Target: a calcium/calmodulin-dependent protein kinase II association-domain protein from Deferribacterales.

Target sequence: MNEKSLWKFLEKHLNAIYSGDFKTYEETSHKDLTLYEWFVAPHRIEGLSFHKFMMENNWASTHDGFNIHLTNKKAQVYNDTAILTYTLIISYKNEGKIEHKVVNETRVVIKFGNTLKVVHVHKSPGK

Starting nanobody, numbered sequentially along the chain: QVQLVESGGGLVQPGGSLRLSCAASGFLFSKILTGWYRQAPGKQRELVARFIFGDRAYYADSVKGRFTISGDNAKNTVYLQMNSLKPEDTAVYYCNALRFRSFDGAIHYEYWGQGTQVTVSS

This is the structural model for those sequences.
């Protein structure tokens, strides 16, 4: 795995989230996905069922005015496993104003044959 | 305008029970993430229970097995059933709701009720 392809994959995965493209998000995620997303719950979330529920029930808006920026990027590559750490800045419109959310993230990516999949996510406040 | 109104607090003896209610206006509880927090004097506000979806819920270790969160969609109301109450459960209890804008939850808005006092003492 080379770092350029890992970051390109990650940006595809993240853009799917904030554009509301659940199909691409699901395709780039492993079915055994685990997450720590403190704003949802303090415990580990397993699988994609909650995120799918949110999309199917129109709990989340799509893409209108969203942009992402990655900073403080580091890739640690061990054979077919990569640990990607970074600070994510999400810019979005809220009632005509641009607002920003800053999140520190870790995503673990594994290569399965010719495909990459996210298998673990850990989020913490970026500010 | 979104409003959350708690009720059902009061004074109760150790070992007793209370049922807290949180009624919502301006949105449907069936379409948002809801929960209960508490804050004792001089302490930080802590998550007590969170209603995830379906029949799934999170409970703080200190209340697991004693407290149950539930909902009534017809009344647009969420409940916290509190059994086997202890003096350390004394706190102001707050209803909370999160309205998400991204399906990972990173972008969201928070709403809070004004709180209801629970006092457990002999």

All structures and outcomes here are computed predictions, not experimental measurements.

## Variant 1

Problem: What happens when the binder's CDR2 is mutated from tyrosine 58 to lysine?

Solution: Predicted affinity falls sharply. Tyr58 rests against target Pro42 and His43, whereas lysine only grazes Pro42. This target loop probably suits a flat ring better than a flexible, charged chain.

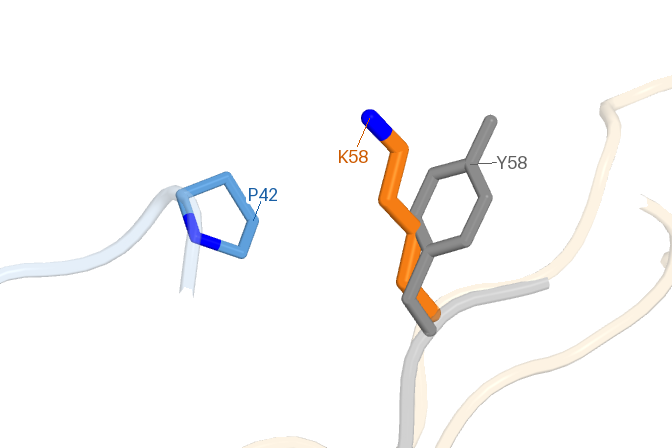
Tyrosine 58 to lysine, overlaid near target Pro42, with the old side chain gray, the new one orange and the target blue. Throughout, dashed lines are the polar contacts of just the one model drawn; the description keeps to bonds found in a majority of the models.

## Variant 2

Problem: How does the starting binder respond to arginine 56 to tryptophan and tyrosine 58 to phenylalanine in CDR2, plus isoleucine 107 to arginine in CDR3?

Solution: There is a large fall in predicted affinity. Trp56 reaches target Val40 and Ile45, but Phe58 loses target Pro42 and the binder shifts. Binder Arg107 trades packing against target Ile90 and Tyr92 for a salt bridge to Glu99, beside the like-charged Lys101. That trade may be costly, though no mutation is isolated.

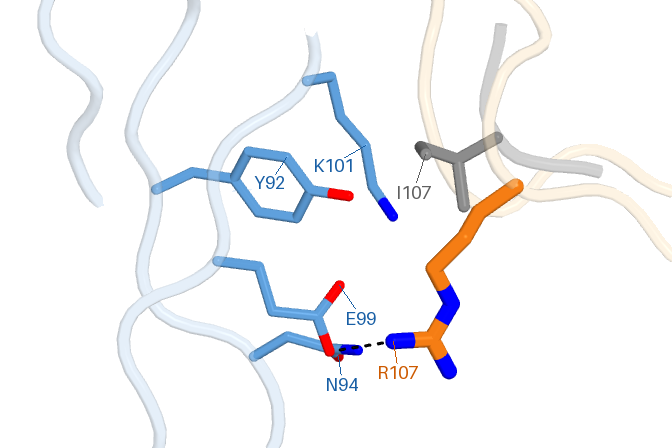
Isoleucine 107 to arginine, overlaid near target Tyr92, Asn94, Glu99 and Lys101.

## Variant 3

Problem: What follows from isoleucine 32 to phenylalanine in CDR1 with arginine 101 to asparagine in CDR3?

Solution: Predicted affinity falls. Binder position 32 hardly meets the target either way, while Asn101 lacks arginine's hydrogen bond to the backbone of target Lys93. The binder also shifts, giving up some packing against target Ser49 and Phe50.

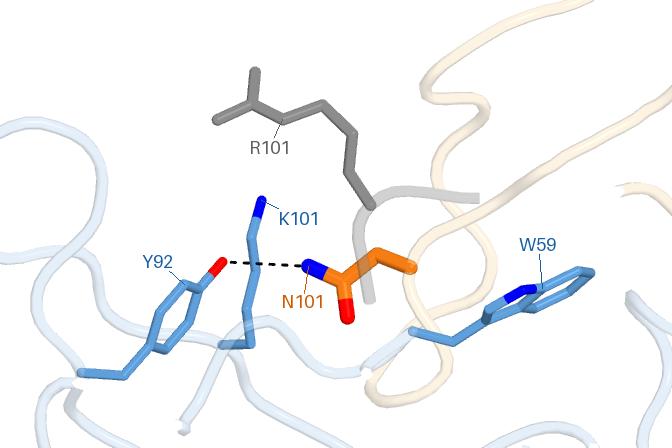
Arginine 101 to asparagine, overlaid near target Trp59, Tyr92 and Lys101.

## Variant 4

Problem: What about tyrosine 58 to aspartate with phenylalanine 100 to tyrosine in CDR3?

Solution: Predicted affinity falls steeply. Binder Phe100 originally lies against target Met54 and Trp59, but this variant cannot be placed reliably, so contacts offer no explanation. Variant 1 makes a charge at position 58 a reasonable suspect.

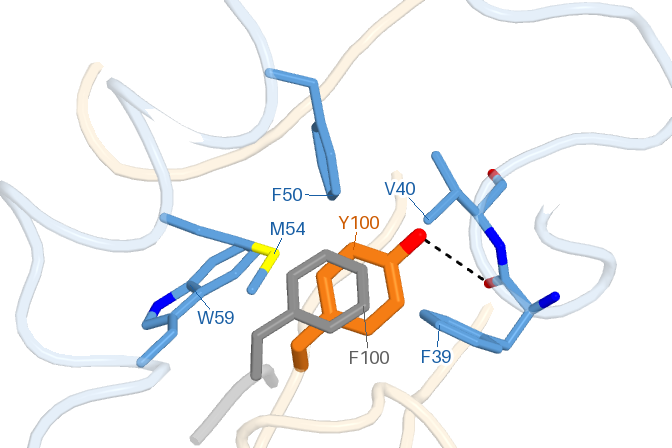
Phenylalanine 100 to tyrosine, with target Phe39, Val40, Phe50, Met54 and Trp59.

## Variant 5

Problem: How do tyrosine 58 to arginine, phenylalanine 100 to isoleucine and serine 102 to aspartate fare together?

Solution: They bring a fall in predicted affinity. Arg58 keeps target His43 but loses Pro42, and Ile100 keeps target Met54 but loses Trp59. Asp102 meets target Tyr18 as serine does. Removing two broad rings plausibly weakens the packing.

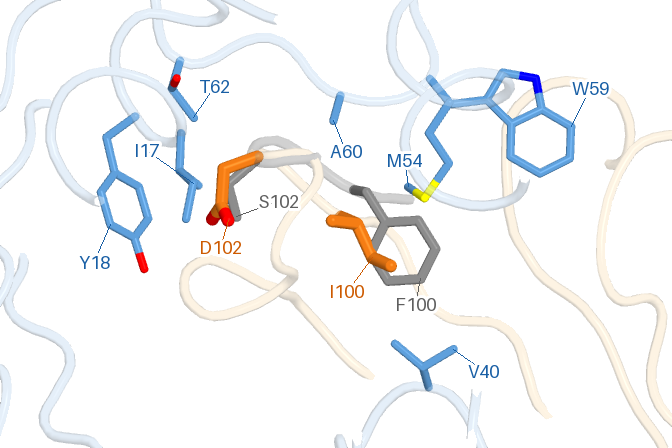
Phenylalanine 100 to isoleucine and serine 102 to aspartate, with target Tyr18, Met54 and Trp59.

## Variant 6

Problem: What do arginine 101 to glutamate and histidine 108 to glycine do in CDR3?

Solution: Predicted affinity falls a long way. Glu101 loses the hydrogen bond to target Lys93, and glycine has no side chain to replace histidine against target Phe39. Binder Arg50 also loses its bond to the backbone of target Val40, so the disruption seems to spread.

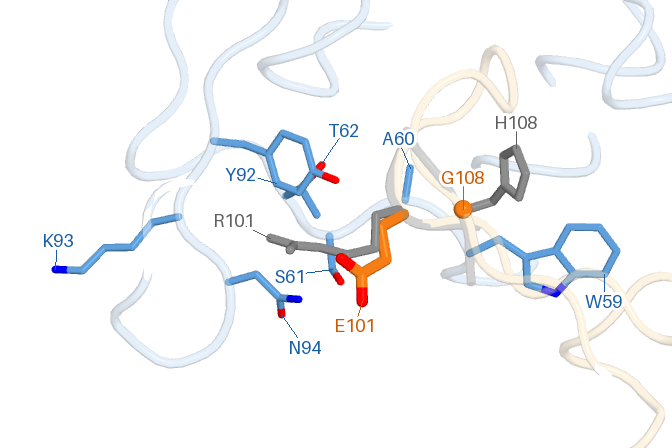
Arginine 101 to glutamate and histidine 108 to glycine, with target Trp59, Ser61, Tyr92 and Lys93.

## Variant 7

Problem: What is the effect of leucine 33 to tyrosine in CDR1 with arginine 101 to histidine?

Solution: Predicted affinity falls, leaving the starting design as the running best. Tyr33 meets the same target residues as leucine, Val40 and Phe50, while His101 loses the bond to target Lys93. Either the added bulk or the missing bond could be responsible.

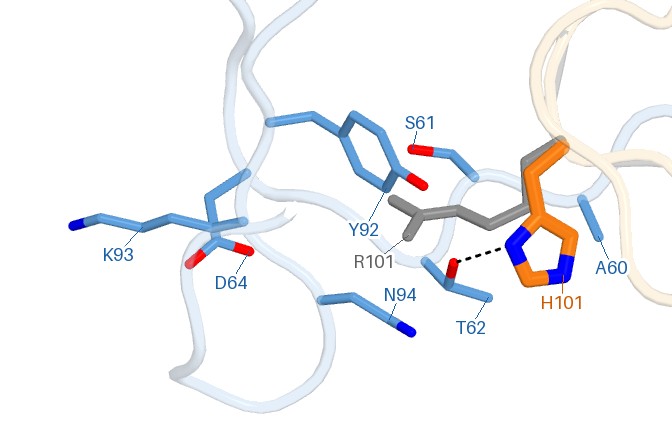
Arginine 101 to histidine, with target Ala60, Thr62 and Lys93.

## Variant 8

Problem: What does alanine 106 to valine do in CDR3?

Solution: Predicted affinity rises, and this becomes the running best. Valine keeps alanine's contact with target Phe39 and adds Ile90 and Lys123. Its two extra methyl groups probably fill spare room against the target's strands.

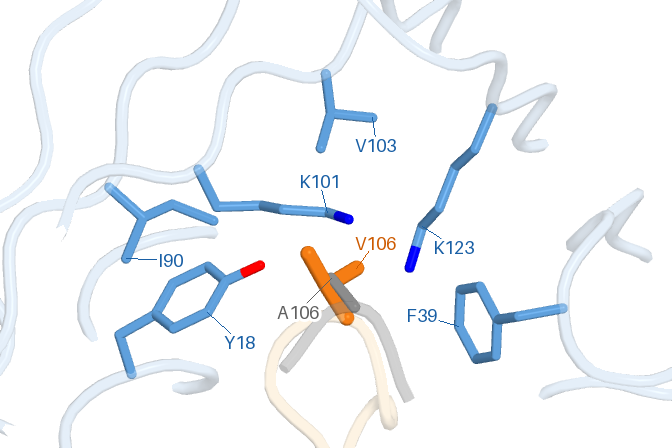
Alanine 106 to valine, with target Phe39, Ile90 and Lys123.

## Variant 9

Problem: With Val106 retained, what comes of the binder mutations phenylalanine 53 to proline in CDR2 and tyrosine 109 to arginine in CDR3?

Solution: The pair gives a rise in predicted affinity and joins the running best. Compact Pro53 loses target Ser49 but still meets the target's helical Phe50 and Phe53, and binder Ile52 gains target Val40 and His43. Arg109 preserves a hydrogen bond to target Asn94 and adds a salt bridge to Glu95. Either mutation could supply the gain.

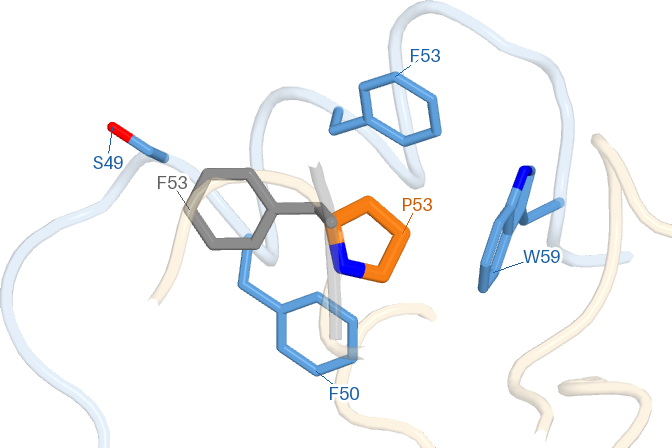
Binder phenylalanine 53 to proline, with target Ser49, Phe50, Phe53 and Trp59.

## Variant 10

Problem: How does the new running best take leucine 33 to phenylalanine?

Solution: Predicted affinity falls sharply. Both side chains meet target Val40 and Phe50, but other binder residues lose contacts with target Ala41 and Glu46. The larger ring may displace its surroundings, which would also fit the tyrosine in variant 7.

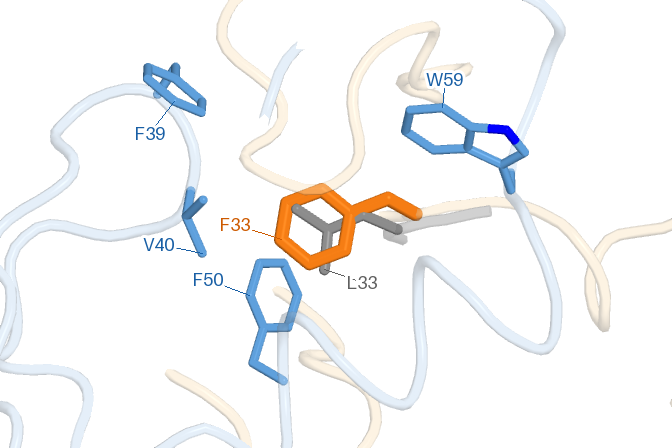
Leucine 33 to phenylalanine, with target Phe39, Val40, Phe50 and Trp59.

## Variant 11

Problem: What happens when tyrosine 58 to phenylalanine accompanies phenylalanine 100 to tyrosine?

Solution: Predicted affinity holds about level, and neither mutation is kept. Phe58 retains target Ala41, Pro42 and His43, suggesting that the ring matters more than the hydroxyl. Tyr100 keeps target Phe39 and Met54 while exchanging Phe50 for Asn58.

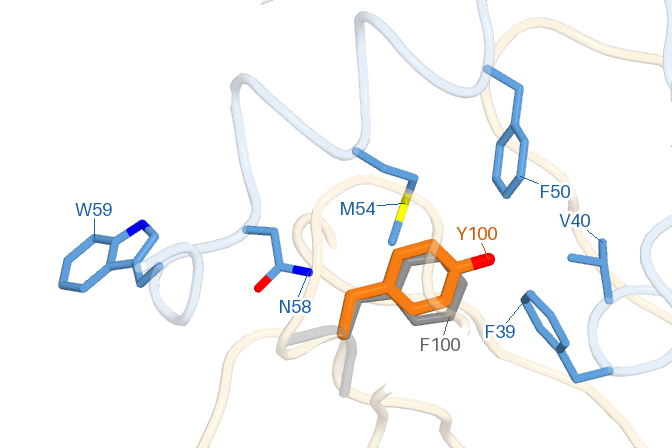
Phenylalanine 100 to tyrosine, with target Phe39, Phe50, Met54 and Asn58.

## Variant 12

Problem: What results from leucine 98 to glutamine in CDR3?

Solution: Predicted affinity falls. Leucine only brushes target Phe39, and glutamine only brushes Trp59, so direct contacts explain little. The binder shifts and loses packing on target Val40 and Ala41, hinting that nonpolar leucine helps position it.

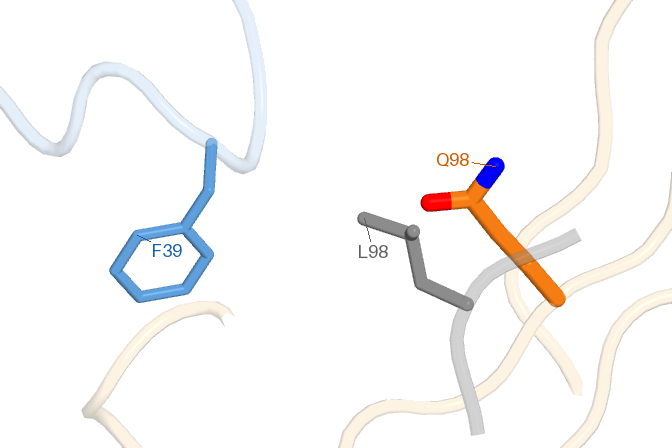
Leucine 98 to glutamine, with target Phe39.

## Variant 13

Problem: How does CDR3 respond to phenylalanine 100 to tyrosine, aspartate 104 to threonine and isoleucine 107 to leucine?

Solution: The result is a fall in predicted affinity. Neutral Thr104 loses aspartate's salt bridge to target Lys123 and hydrogen bond to Tyr18. Leu107 loses target Phe66 and Lys101, and Tyr100 swaps target Phe50 for Trp59. Since variant 11 tolerates Tyr100, the other two mutations are likelier causes.

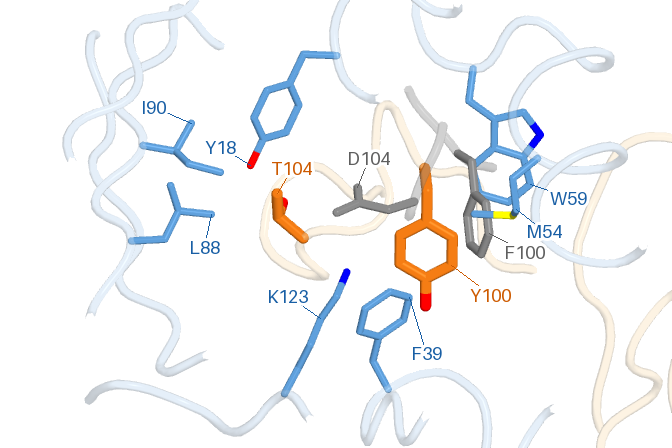
Aspartate 104 to threonine and phenylalanine 100 to tyrosine, overlaid near target Tyr18, Phe39, Met54, Trp59 and Lys123.

## Variant 14

Problem: What do isoleucine 32 to glutamine, arginine 101 to leucine and isoleucine 107 to valine do together?

Solution: Predicted affinity rises, and all three enter the running best. Leu101 gives up hydrogen bonds to target Lys93 and Asn94 and nestles among Tyr18, His63, Ile90 and Tyr92. Binder position 107 leaves those last two residues for target Phe39, while Gln32 stays marginal. CDR3 appears to rearrange, with leucine taking a largely hydrophobic site that the polar replacements at 101 do not fill. The individual contributions remain unknown.

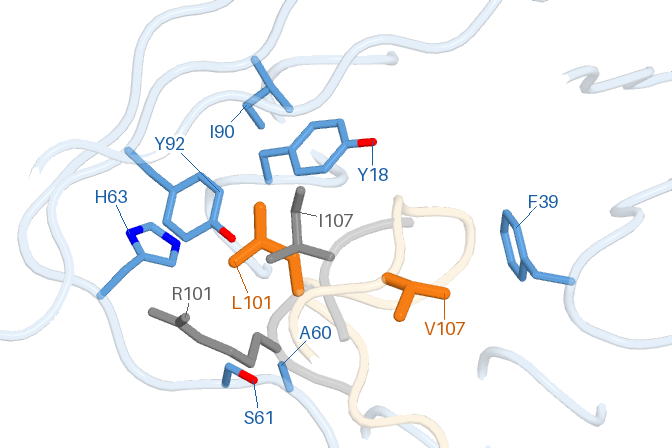
Arginine 101 to leucine and isoleucine 107 to valine, with target Tyr18, Phe39, His63, Ile90 and Tyr92.

## Variant 15

Problem: In this background, what does aspartate 104 to leucine do?

Solution: Predicted affinity falls steeply. Leucine preserves packing against target Ile17, Tyr25 and His51, but loses the salt bridges to target Arg107 and Lys123 and hydrogen bonds including one to Tyr25. The site appears to need the carboxylate, despite target Glu37 nearby.

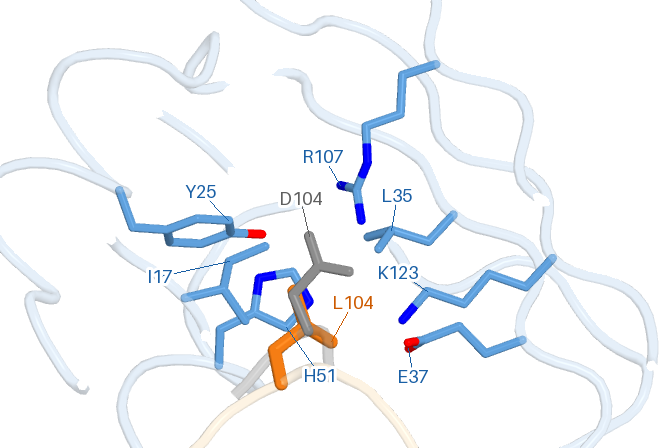
Aspartate 104 to leucine, with target Tyr25, Glu37, His51, Arg107 and Lys123.

## What the predictions favor

Variant 14 is the overall best, with predicted affinity far above the start. It carries Gln32, Pro53, Leu101, Val106, Val107 and Arg109.

Final sequence: QVQLVESGGGLVQPGGSLRLSCAASGFLFSKQLTGWYRQAPGKQRELVARFIPGDRAYYADSVKGRFTISGDNAKNTVYLQMNSLKPEDTAVYYCNALRFLSFDGVVHREYWGQGTQVTVSS

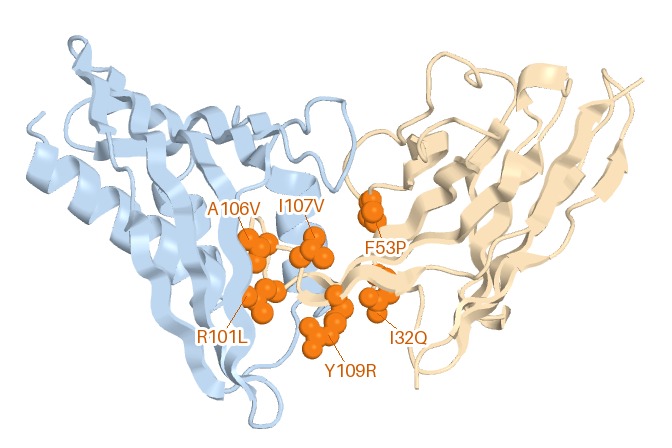
The final complex, with the target pale blue, the binder pale orange and mutated side chains as orange spheres.

The predictions favor a CDR3 that combines nonpolar packing with a well-placed negative charge. Binder Asp104 pairs with target Arg107 and Lys123, while Phe103, never varied, lies among the target's helices. An aromatic ring suits binder position 100, and valine suits 106. Leu101 with Val107, and Pro53 with Arg109, are supported only within their combinations.

Around the target loop from Phe39 to His43, the models prefer leucines at binder positions 33 and 98 and an aromatic ring at 58. They disfavor charge at 58, larger rings at 33, glutamine at 98 and loss of the acid at 104. Less certainly, because other mutations accompany them, they also disfavor asparagine, glutamate or histidine at 101, arginine at 107 and glycine at 108.